Interviewer: The target is YhcF, an uncharacterized HTH-type transcriptional regulator from Bacillus subtilis: MDNQFQSSKPIYLQIADQIFYRLVRKELLPGDKLPSVREMAIQTKVNPNTIQRTYSEMERLGIVETRRGQGTFIAEKAEIVDELKDKLTREVLEGFVKQMKELGLTKEEMLEGIKTFTEGG

The starting antibody Fv, numbered sequentially along each chain, is: VH: QVQLVQSGAEVKKPGASVKVSCKASGYKFTDYSINWVRQATGQGLEWMGWMRPFFGSKGYAQKFQGRVTMTRNTSISTAYMELSSLRSEDTAVYYCARRPFDLNLAGVEVTEVWGQGTTVTVSS VL: QSVLTQPPSVSAAPGQKVTISCSGSSSNIGRHSVYWYQQLPGTAPKLLIYSSKYRASGIPDRFSGSKSGTSATLGITGLQTGDEADYYCGTYDSSLGIFGVFGGGTKLTVL

The predicted pose of the binder on its target:
């Protein structure tokens, strides 16, 4: 429960990423109910309006569904987890490549570094 | 501007294969899924499958399983759909379409872009 | 033949409202987001509504979408002669594996 947020990324996106990681790790499942806006705001120590924005954007992209009088639920579409895993993996790889380029590595050096690091894995 | 440009019309004999290309421009090709949809003359839309360009993952409609292959070449931002063992009932216009969003919550415009279509005629 | 059922045609006068229905089942509309497409004669389809109720960029607010249970509805108000087109609903179907399906289409005539 220590909610450390990066200053380089909007809070509402970081909240969404936390939910996405729980889905990929199967700590949340399709069809599960999310905490209410107020409950999530308390848990994360974030303004309720930011949580509302997070849930609204997730609903717009079909990741959650709001059921009137019942709350907000992870969409029951099983493939959503695979799509989110692909998205998160792409973001990690983009960040890696960006940082390696800032250090002056070539494509070939990045590939060799990964090969060396992952040997014996 | 986001654009999908498809390869030209094809005329094929029964039993042959066809490979339709779909070149993307104006966006990051690897961020968005590509759907393939066909439409026979005077008929409705028929979904064939999807492909996610980053890793090349794909899913096909059951009707086409075993006859369709969806691939891409990320270096030239191009998606491909190949349909084998062609029959006369495969005569249709084939479209590629970019999914309207890539699950990015950053509040950007949501648009779906379609290619112009590729007419495939299967006749003896 | 389509698992999603649409009326084959609807018509109304300029300025009026129409609704186009899309009837499915618990394995498709009941579980998944619905998309609506407009296809003008001789052109590729154009996305109108995504995630059941959200308008795509550039789509006027006289187009609306909703879903309830296993059915979805496209609403068009203030009909214009340029709205004359074929309209398709689309979604996923869990009973067919996890792939998309389209309705059979509805031809809108503006009289």

Designer: All structures and binding outcomes here are computed predictions, not laboratory measurements.

Interviewer: The first candidate combines heavy-chain D102S and L103I with light-chain H32N. Beforehand, D102 forms a salt bridge with target R90, L103 lies against target I63, E83 and L84, and H32 touches target K77. How does it stack up against the start?

Designer: Ahead in predicted binding, so it becomes the baseline. S102 gives up the bridge, I103 trades target I63 for K87, and N32 hydrogen-bonds to the backbone of target E76. That bond may help, though no mutation can be credited alone.

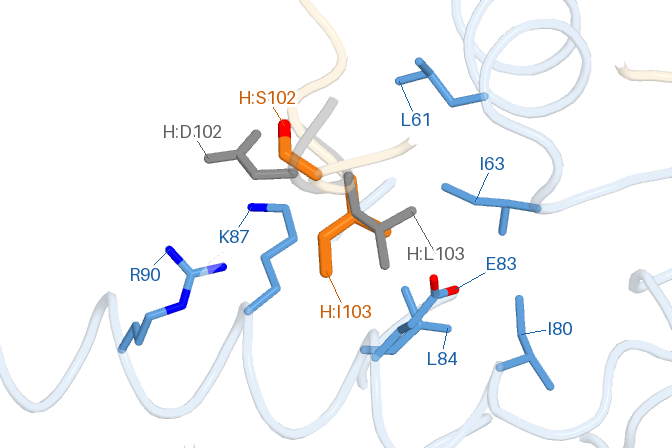
Heavy-chain L103I and D102S, old side chains gray and new ones orange, with target E83, L84, K87 and R90 in blue. These views use one predicted model apiece and draw its polar contacts as dashes; the description keeps to bonds found in a majority of the models.

Interviewer: Heavy-chain F55 touches target T89, and heavy-chain L105 touches target L13 and L61. Would F55S with L105F give me a better binder?

Designer: Yes, a slightly better one by prediction, and both carry forward. S55 hydrogen-bonds to target D86, while F105 settles against target F20, L61, E83, L84 and K87. The ring plausibly fills this partly hydrophobic patch more fully.

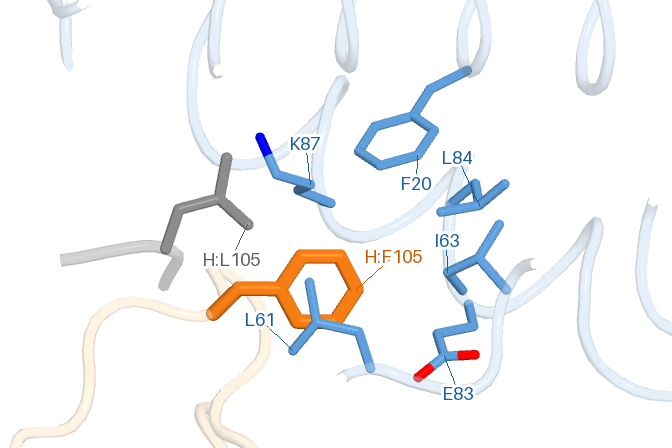
Heavy-chain L105F near target F20, L61 and L84, with the old binder overlaid on the new pose.

Interviewer: Are heavy-chain F105W and light-chain S33H and I98E likely to reinforce the interaction? F105 occupies that patch, S33 hydrogen-bonds to target E65, and I98 touches target A78.

Designer: No, they are predicted to undermine it. W105 reaches more target residues, but H33 swaps the E65 bonds for one to the target V64 backbone, and E98 finds no lasting contact. The light-chain losses may outweigh the larger ring's reach.

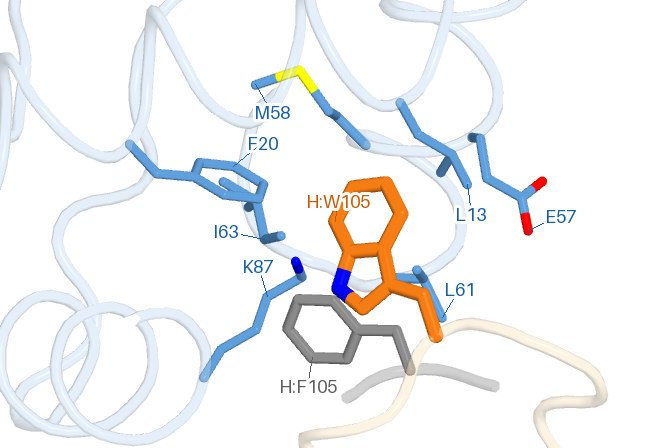
Heavy-chain F105W among target L13, F20, M58 and L61.

Interviewer: Heavy-chain V108E and light-chain F99Y replace residues with no consistent target contact. Do they strengthen, weaken or preserve binding?

Designer: They strengthen it slightly, by the computed estimate, and join the baseline. Neither new residue holds the target, so any effect is probably indirect. Elsewhere, target E79 loses light-chain Y92 but gains a hydrogen bond from heavy-chain S33 and a salt bridge from heavy-chain R52.

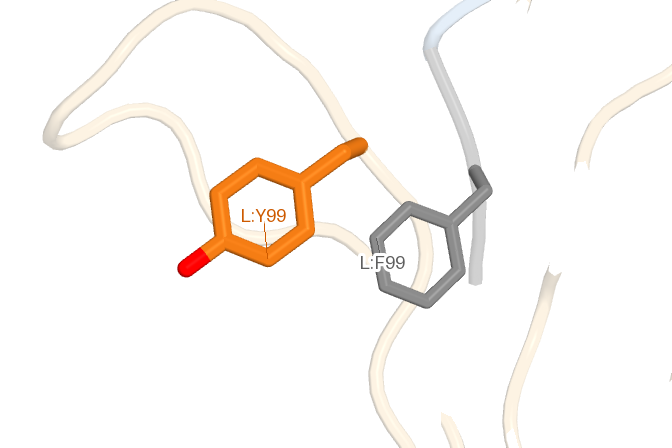
Light-chain F99Y, with no target residue near enough to draw.

Interviewer: Heavy-chain F54 rests on target D86, T89 and R90. Light-chain R31 pairs with target E76 while lying against the positive target R67. Do F54Y and R31N weaken or strengthen the grip?

Designer: They greatly weaken the predicted grip. The complex cannot be placed reliably, so there are no new contacts to explain why. Removing the charge that pairs with E76 is one possible cause.

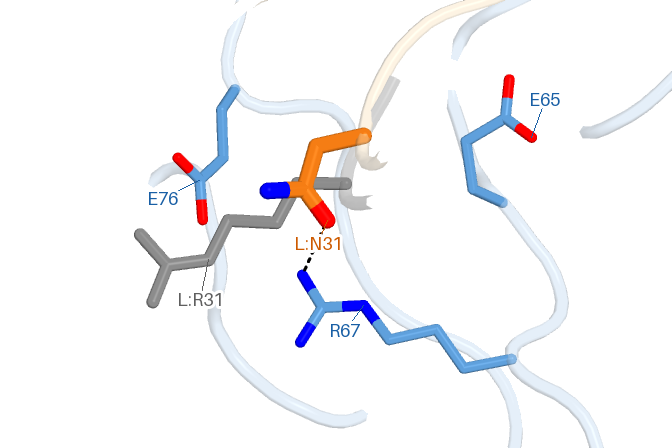
Light-chain R31N with target E65, R67 and E76.

Interviewer: Are heavy-chain N104D and light-chain Y50D and I98R likely to hurt? N104 grazes target K87, Y50 hydrogen-bonds to target R60, and I98 lies along target E76, K77 and A78.

Designer: Yes, they are expected to hurt badly. D104 remains peripheral, and D50 hardly reaches R60, suggesting that opposite charge cannot replace tyrosine's length. R98 gains a backbone hydrogen bond with A78, but also brings a positive side chain near K77.

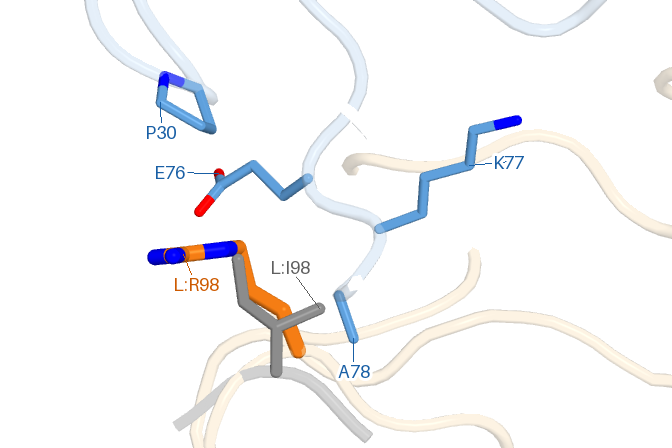
Light-chain I98R beside target P30, E76, K77 and A78.

Interviewer: Heavy-chain I103 now touches target D86 and R90, and heavy-chain F105 sits by target F20, L61 and L84. How does I103L with F105R compare with the baseline?

Designer: Behind it in modelled binding. L103 moves toward target L61, I63 and L84, while R105 makes no sustained contact. A charged side chain probably suits that greasy patch poorly.

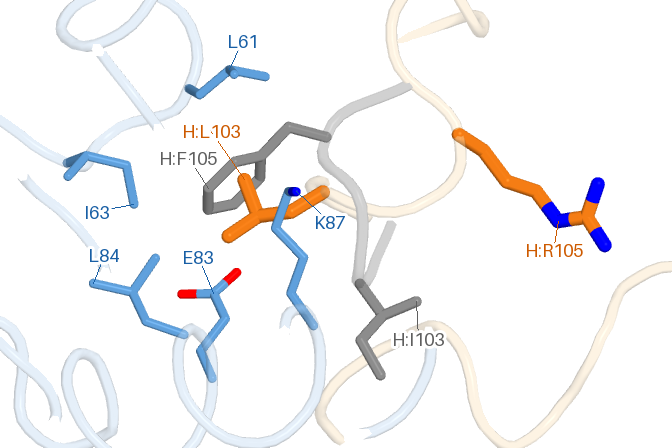
Heavy-chain I103L and F105R near target L61, I63 and L84, with the old binder overlaid on the new pose.

Interviewer: Would ordering heavy-chain D31Q, F54R and S55Y get me a better binder? D31 forms a salt bridge with target R90, F54 covers target D86, T89 and R90, and S55 hydrogen-bonds to D86.

Designer: No, a far worse one is predicted. Q31 touches R90 without pairing charges, R54 puts its own positive charge near R90, and Y55 loses the hydrogen bond. Less favorable electrostatics around that target arginine may be responsible.

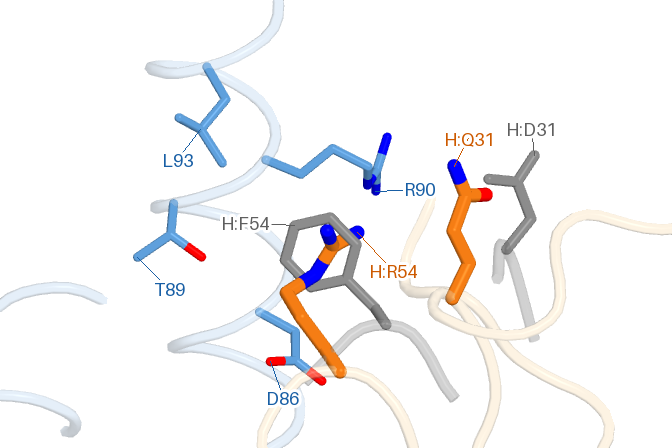
Heavy-chain F54R and D31Q with target D86, T89, R90 and L93.

Interviewer: Might heavy-chain S55K and F101L with light-chain N32Q reinforce the interaction? S55 bonds to target D86, F101 touches target L61, and N32 bonds to the target E76 backbone.

Designer: No, the prediction has it undermined. K55 gains a salt bridge to D86 and a hydrogen bond to target T89, while L101 and Q32 keep the same partners. These contacts do not explain the decline.

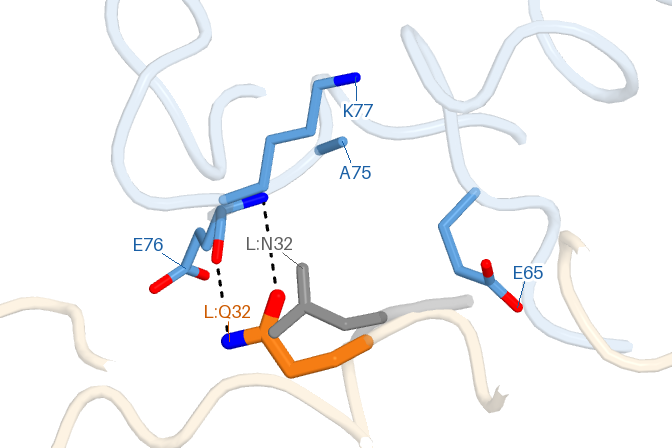
Light-chain N32Q near target A75, E76 and K77.

Interviewer: Heavy-chain R52 forms salt bridges with target E79 and D86 and touches target D82 and E83. Light-chain S94 hydrogen-bonds to target E76. What is your estimate for R52K with S94G?

Designer: Computed binding weakens sharply. K52 bridges only to E83, and G94 loses the hydrogen bond. Arginine's broad charged tip may span this acidic cluster better than lysine can, although the serine's loss could also matter.

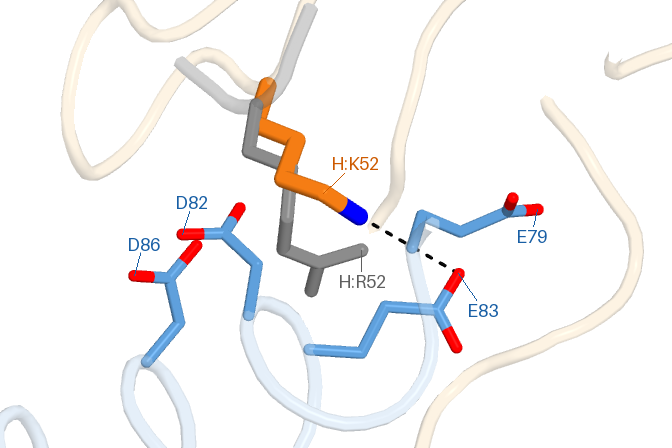
Heavy-chain R52K with target E79, D82, E83 and D86.

Interviewer: What do heavy-chain S57K and I103L with light-chain S33N do to the grip? S57 touches target D82, I103 touches target D86 and R90, and S33 bonds to target E65.

Designer: They loosen it greatly in the prediction, and the binder shifts position. K57 bridges to D82 and D86, L103 moves to target E83, L84 and K87, and N33 bonds to the target G62 backbone instead of E65. The new bridges apparently cannot offset the rearrangement.

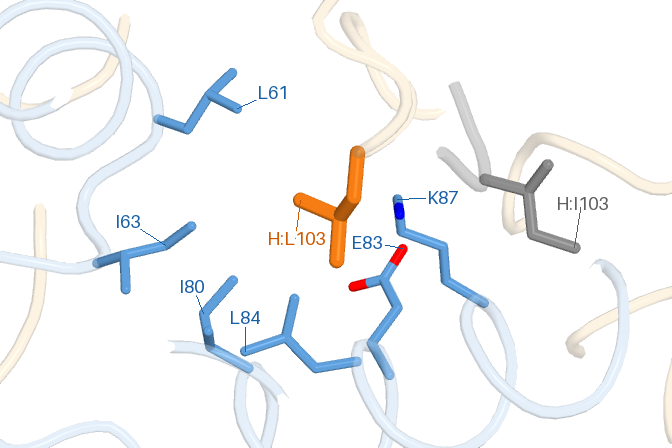
Heavy-chain I103L near target E83, L84 and K87, with the old binder overlaid on the new pose.

Interviewer: Is heavy-chain I103L likely to hurt alongside light-chain Y99F? I103 lies on target D86 and R90, while Y99 has no regular target partner.

Designer: Yes, predicted binding suffers. L103 moves to target I63, E83, L84 and K87, F99 stays unengaged, and heavy-chain S33 switches its hydrogen bond from target E79 to E83. That altered seating may be less favorable.

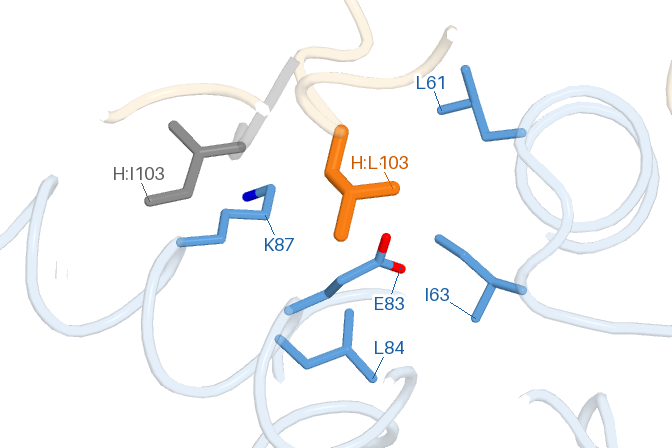
Heavy-chain I103L near target I63, E83 and L84, with the old binder overlaid on the new pose.

Interviewer: Heavy-chain S55 bonds to target D86, and light-chain I98 rests on target E76, K77 and A78. How does S55K with I98G stack up against the baseline?

Designer: Ahead of it by prediction, making this the new baseline. K55 forms a salt bridge with D86, G98 bonds backbone to backbone with A78, and light-chain Y99 now touches A78. Glycine may let the loops fit together without bulk or charge. Both the bridge and the backbone bond also appear in losing candidates, so neither guarantees a gain.

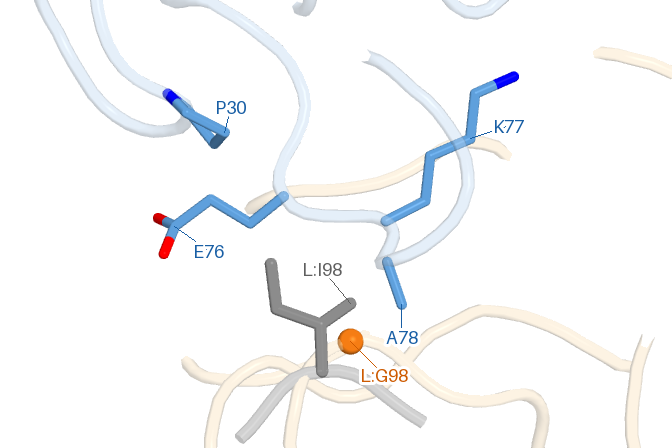
Light-chain I98G beside target P30, E76, K77 and A78.

Interviewer: Would light-chain G30D and S51E make a better binder? G30 brushes target R67, while S51 nestles against target R60 and bonds to its backbone.

Designer: No, a worse one is expected. D30 still only brushes R67, and E51 leaves R60 for target G62, close to target E65. The lost bond and repulsion between the glutamates are plausible causes.

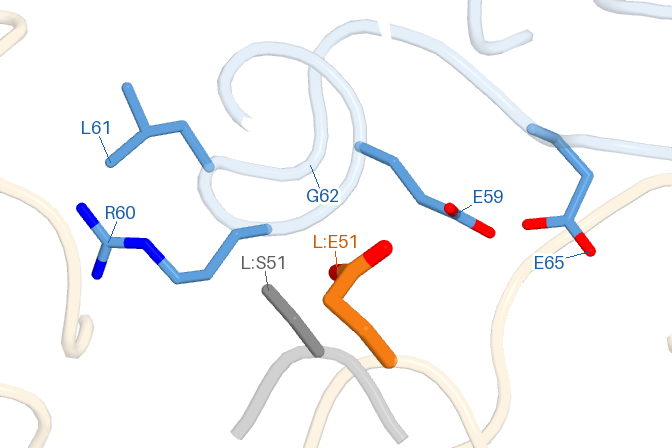
Light-chain S51E with target R60, G62 and E65.

Interviewer: Are heavy-chain I103Y and light-chain G30Y likely to reinforce binding? I103 contacts target D86 and R90, and G30 scarcely meets target R67.

Designer: No, modelled binding stays about as it is, and the baseline stands. Y103 hydrogen-bonds to target E94, and Y30 leans on R67 and bonds to target Q70. However, heavy-chain F54 and K55 lose their hold on D86, perhaps cancelling the gains.

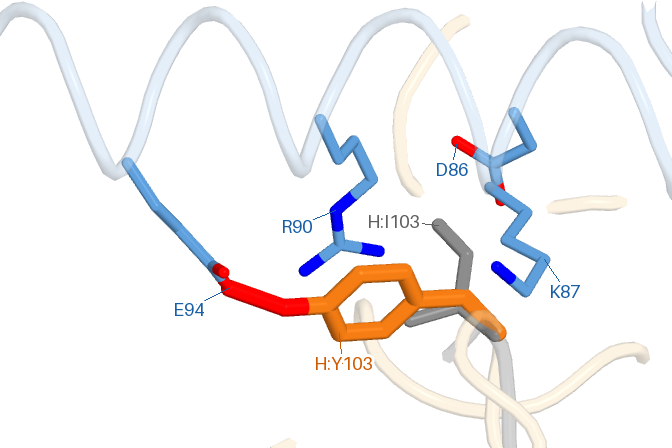
Heavy-chain I103Y with target D86, K87, R90 and E94.

Interviewer: Heavy-chain F54 covers target D86, T89 and R90, and heavy-chain K55 pairs with D86. Do F54W and K55Y strengthen, weaken or preserve binding?

Designer: They roughly preserve it, by the computed estimate, and are not kept. W54 retains D86 and R90, while Y55 only skims the surface. This suggests that the lysine's bridge is dispensable, at least with tryptophan next door.

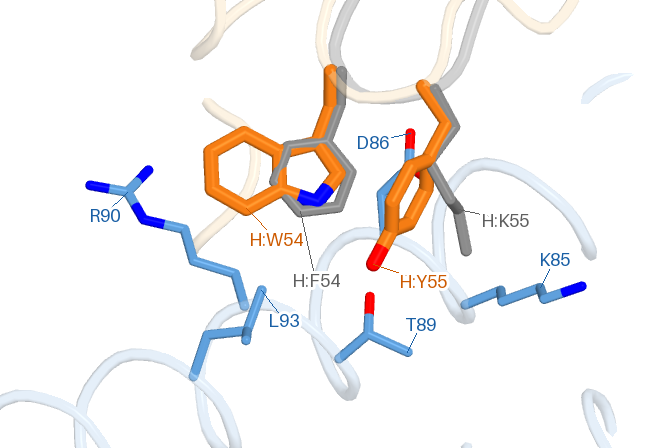
Heavy-chain F54W and K55Y with target D86, T89, R90 and L93.

Interviewer: Do heavy-chain S57K and I103L tighten or loosen this baseline's grip? S57 now just grazes target D82, and I103 touches target D86 and R90.

Designer: Neither, the predicted grip is essentially unchanged, so the baseline stays. K57 rests on D82, and heavy-chain K55 loses its bridge. L103 keeps D86 and R90 and adds a backbone hydrogen bond to target K87. Leucine seems tolerable here, where it stays in place.

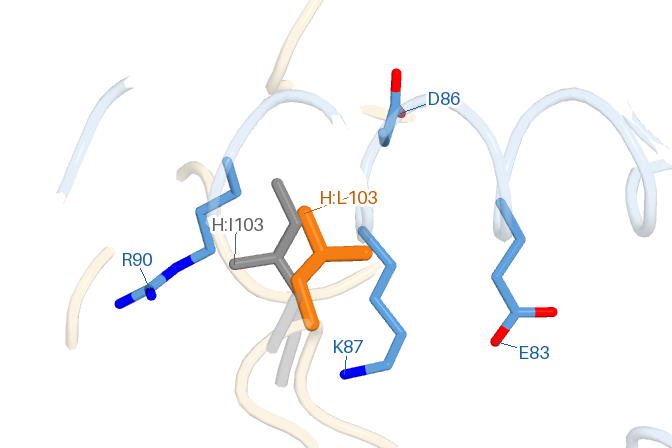
Heavy-chain I103L with target E83, D86, K87 and R90.

Interviewer: Light-chain Y92 touches target K77, and light-chain Y99 touches target A78. Are Y92Q and Y99N likely to hurt?

Designer: No, the interaction is expected to stay about the same, and neither is adopted. Q92 still meets K77, while N99 hardly reaches A78. Neither ring appears essential.

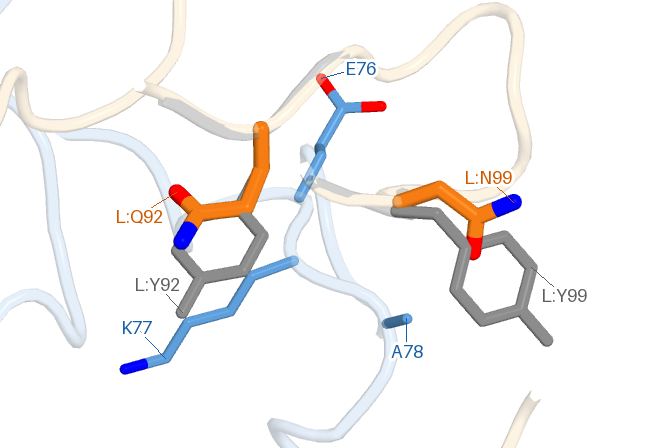
Light-chain Y92Q and Y99N beside target E76, K77 and A78.

Interviewer: Which design comes out best overall?

Designer: The one carrying heavy-chain F55K, D102S, L103I, L105F and V108E with light-chain H32N, I98G and F99Y. It is predicted to bind far better than the start, with a confidently modelled interface: VH: QVQLVQSGAEVKKPGASVKVSCKASGYKFTDYSINWVRQATGQGLEWMGWMRPFKGSKGYAQKFQGRVTMTRNTSISTAYMELSSLRSEDTAVYYCARRPFSINFAGEEVTEVWGQGTTVTVSS VL: QSVLTQPPSVSAAPGQKVTISCSGSSSNIGRNSVYWYQQLPGTAPKLLIYSSKYRASGIPDRFSGSKSGTSATLGITGLQTGDEADYYCGTYDSSLGGYGVFGGGTKLTVL

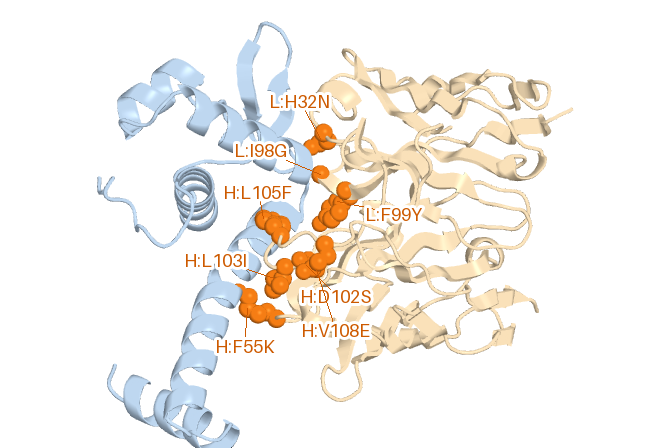
The final complex, with the target pale blue, the binder pale orange and side chains that differ from the start as orange spheres.

Interviewer: What does this target want from a binder?

Designer: The mutations come in groups, so preferences at single positions are inferences. In the heavy chain, the predictions favor arginine at 52 for the acidic target helix bearing E79 and D86, and phenylalanine at 105 for the patch around target F20, L61 and L84. Around target R90, they favor aspartate at 31, phenylalanine or tryptophan at 54, and isoleucine at 103, where leucine or tyrosine is tolerated in some settings. Lysine at 55 suits target D86 but seems replaceable.

In the light chain, they favor small polar residues that hydrogen-bond: N32 to the target E76 backbone, S33 to target E65 and S51 to the target R60 backbone. They also favor tyrosine at 50 to reach R60, arginine at 31 to pair with E76, and glycine at 98 against target A78.

The predictions discourage charge at heavy-chain 105 or light-chain 98, positive charge at heavy-chain 54, acids at light-chain 50 and 51, and larger side chains at light-chain 33. Extra contacts tend to bring no predicted gain when they displace existing ones.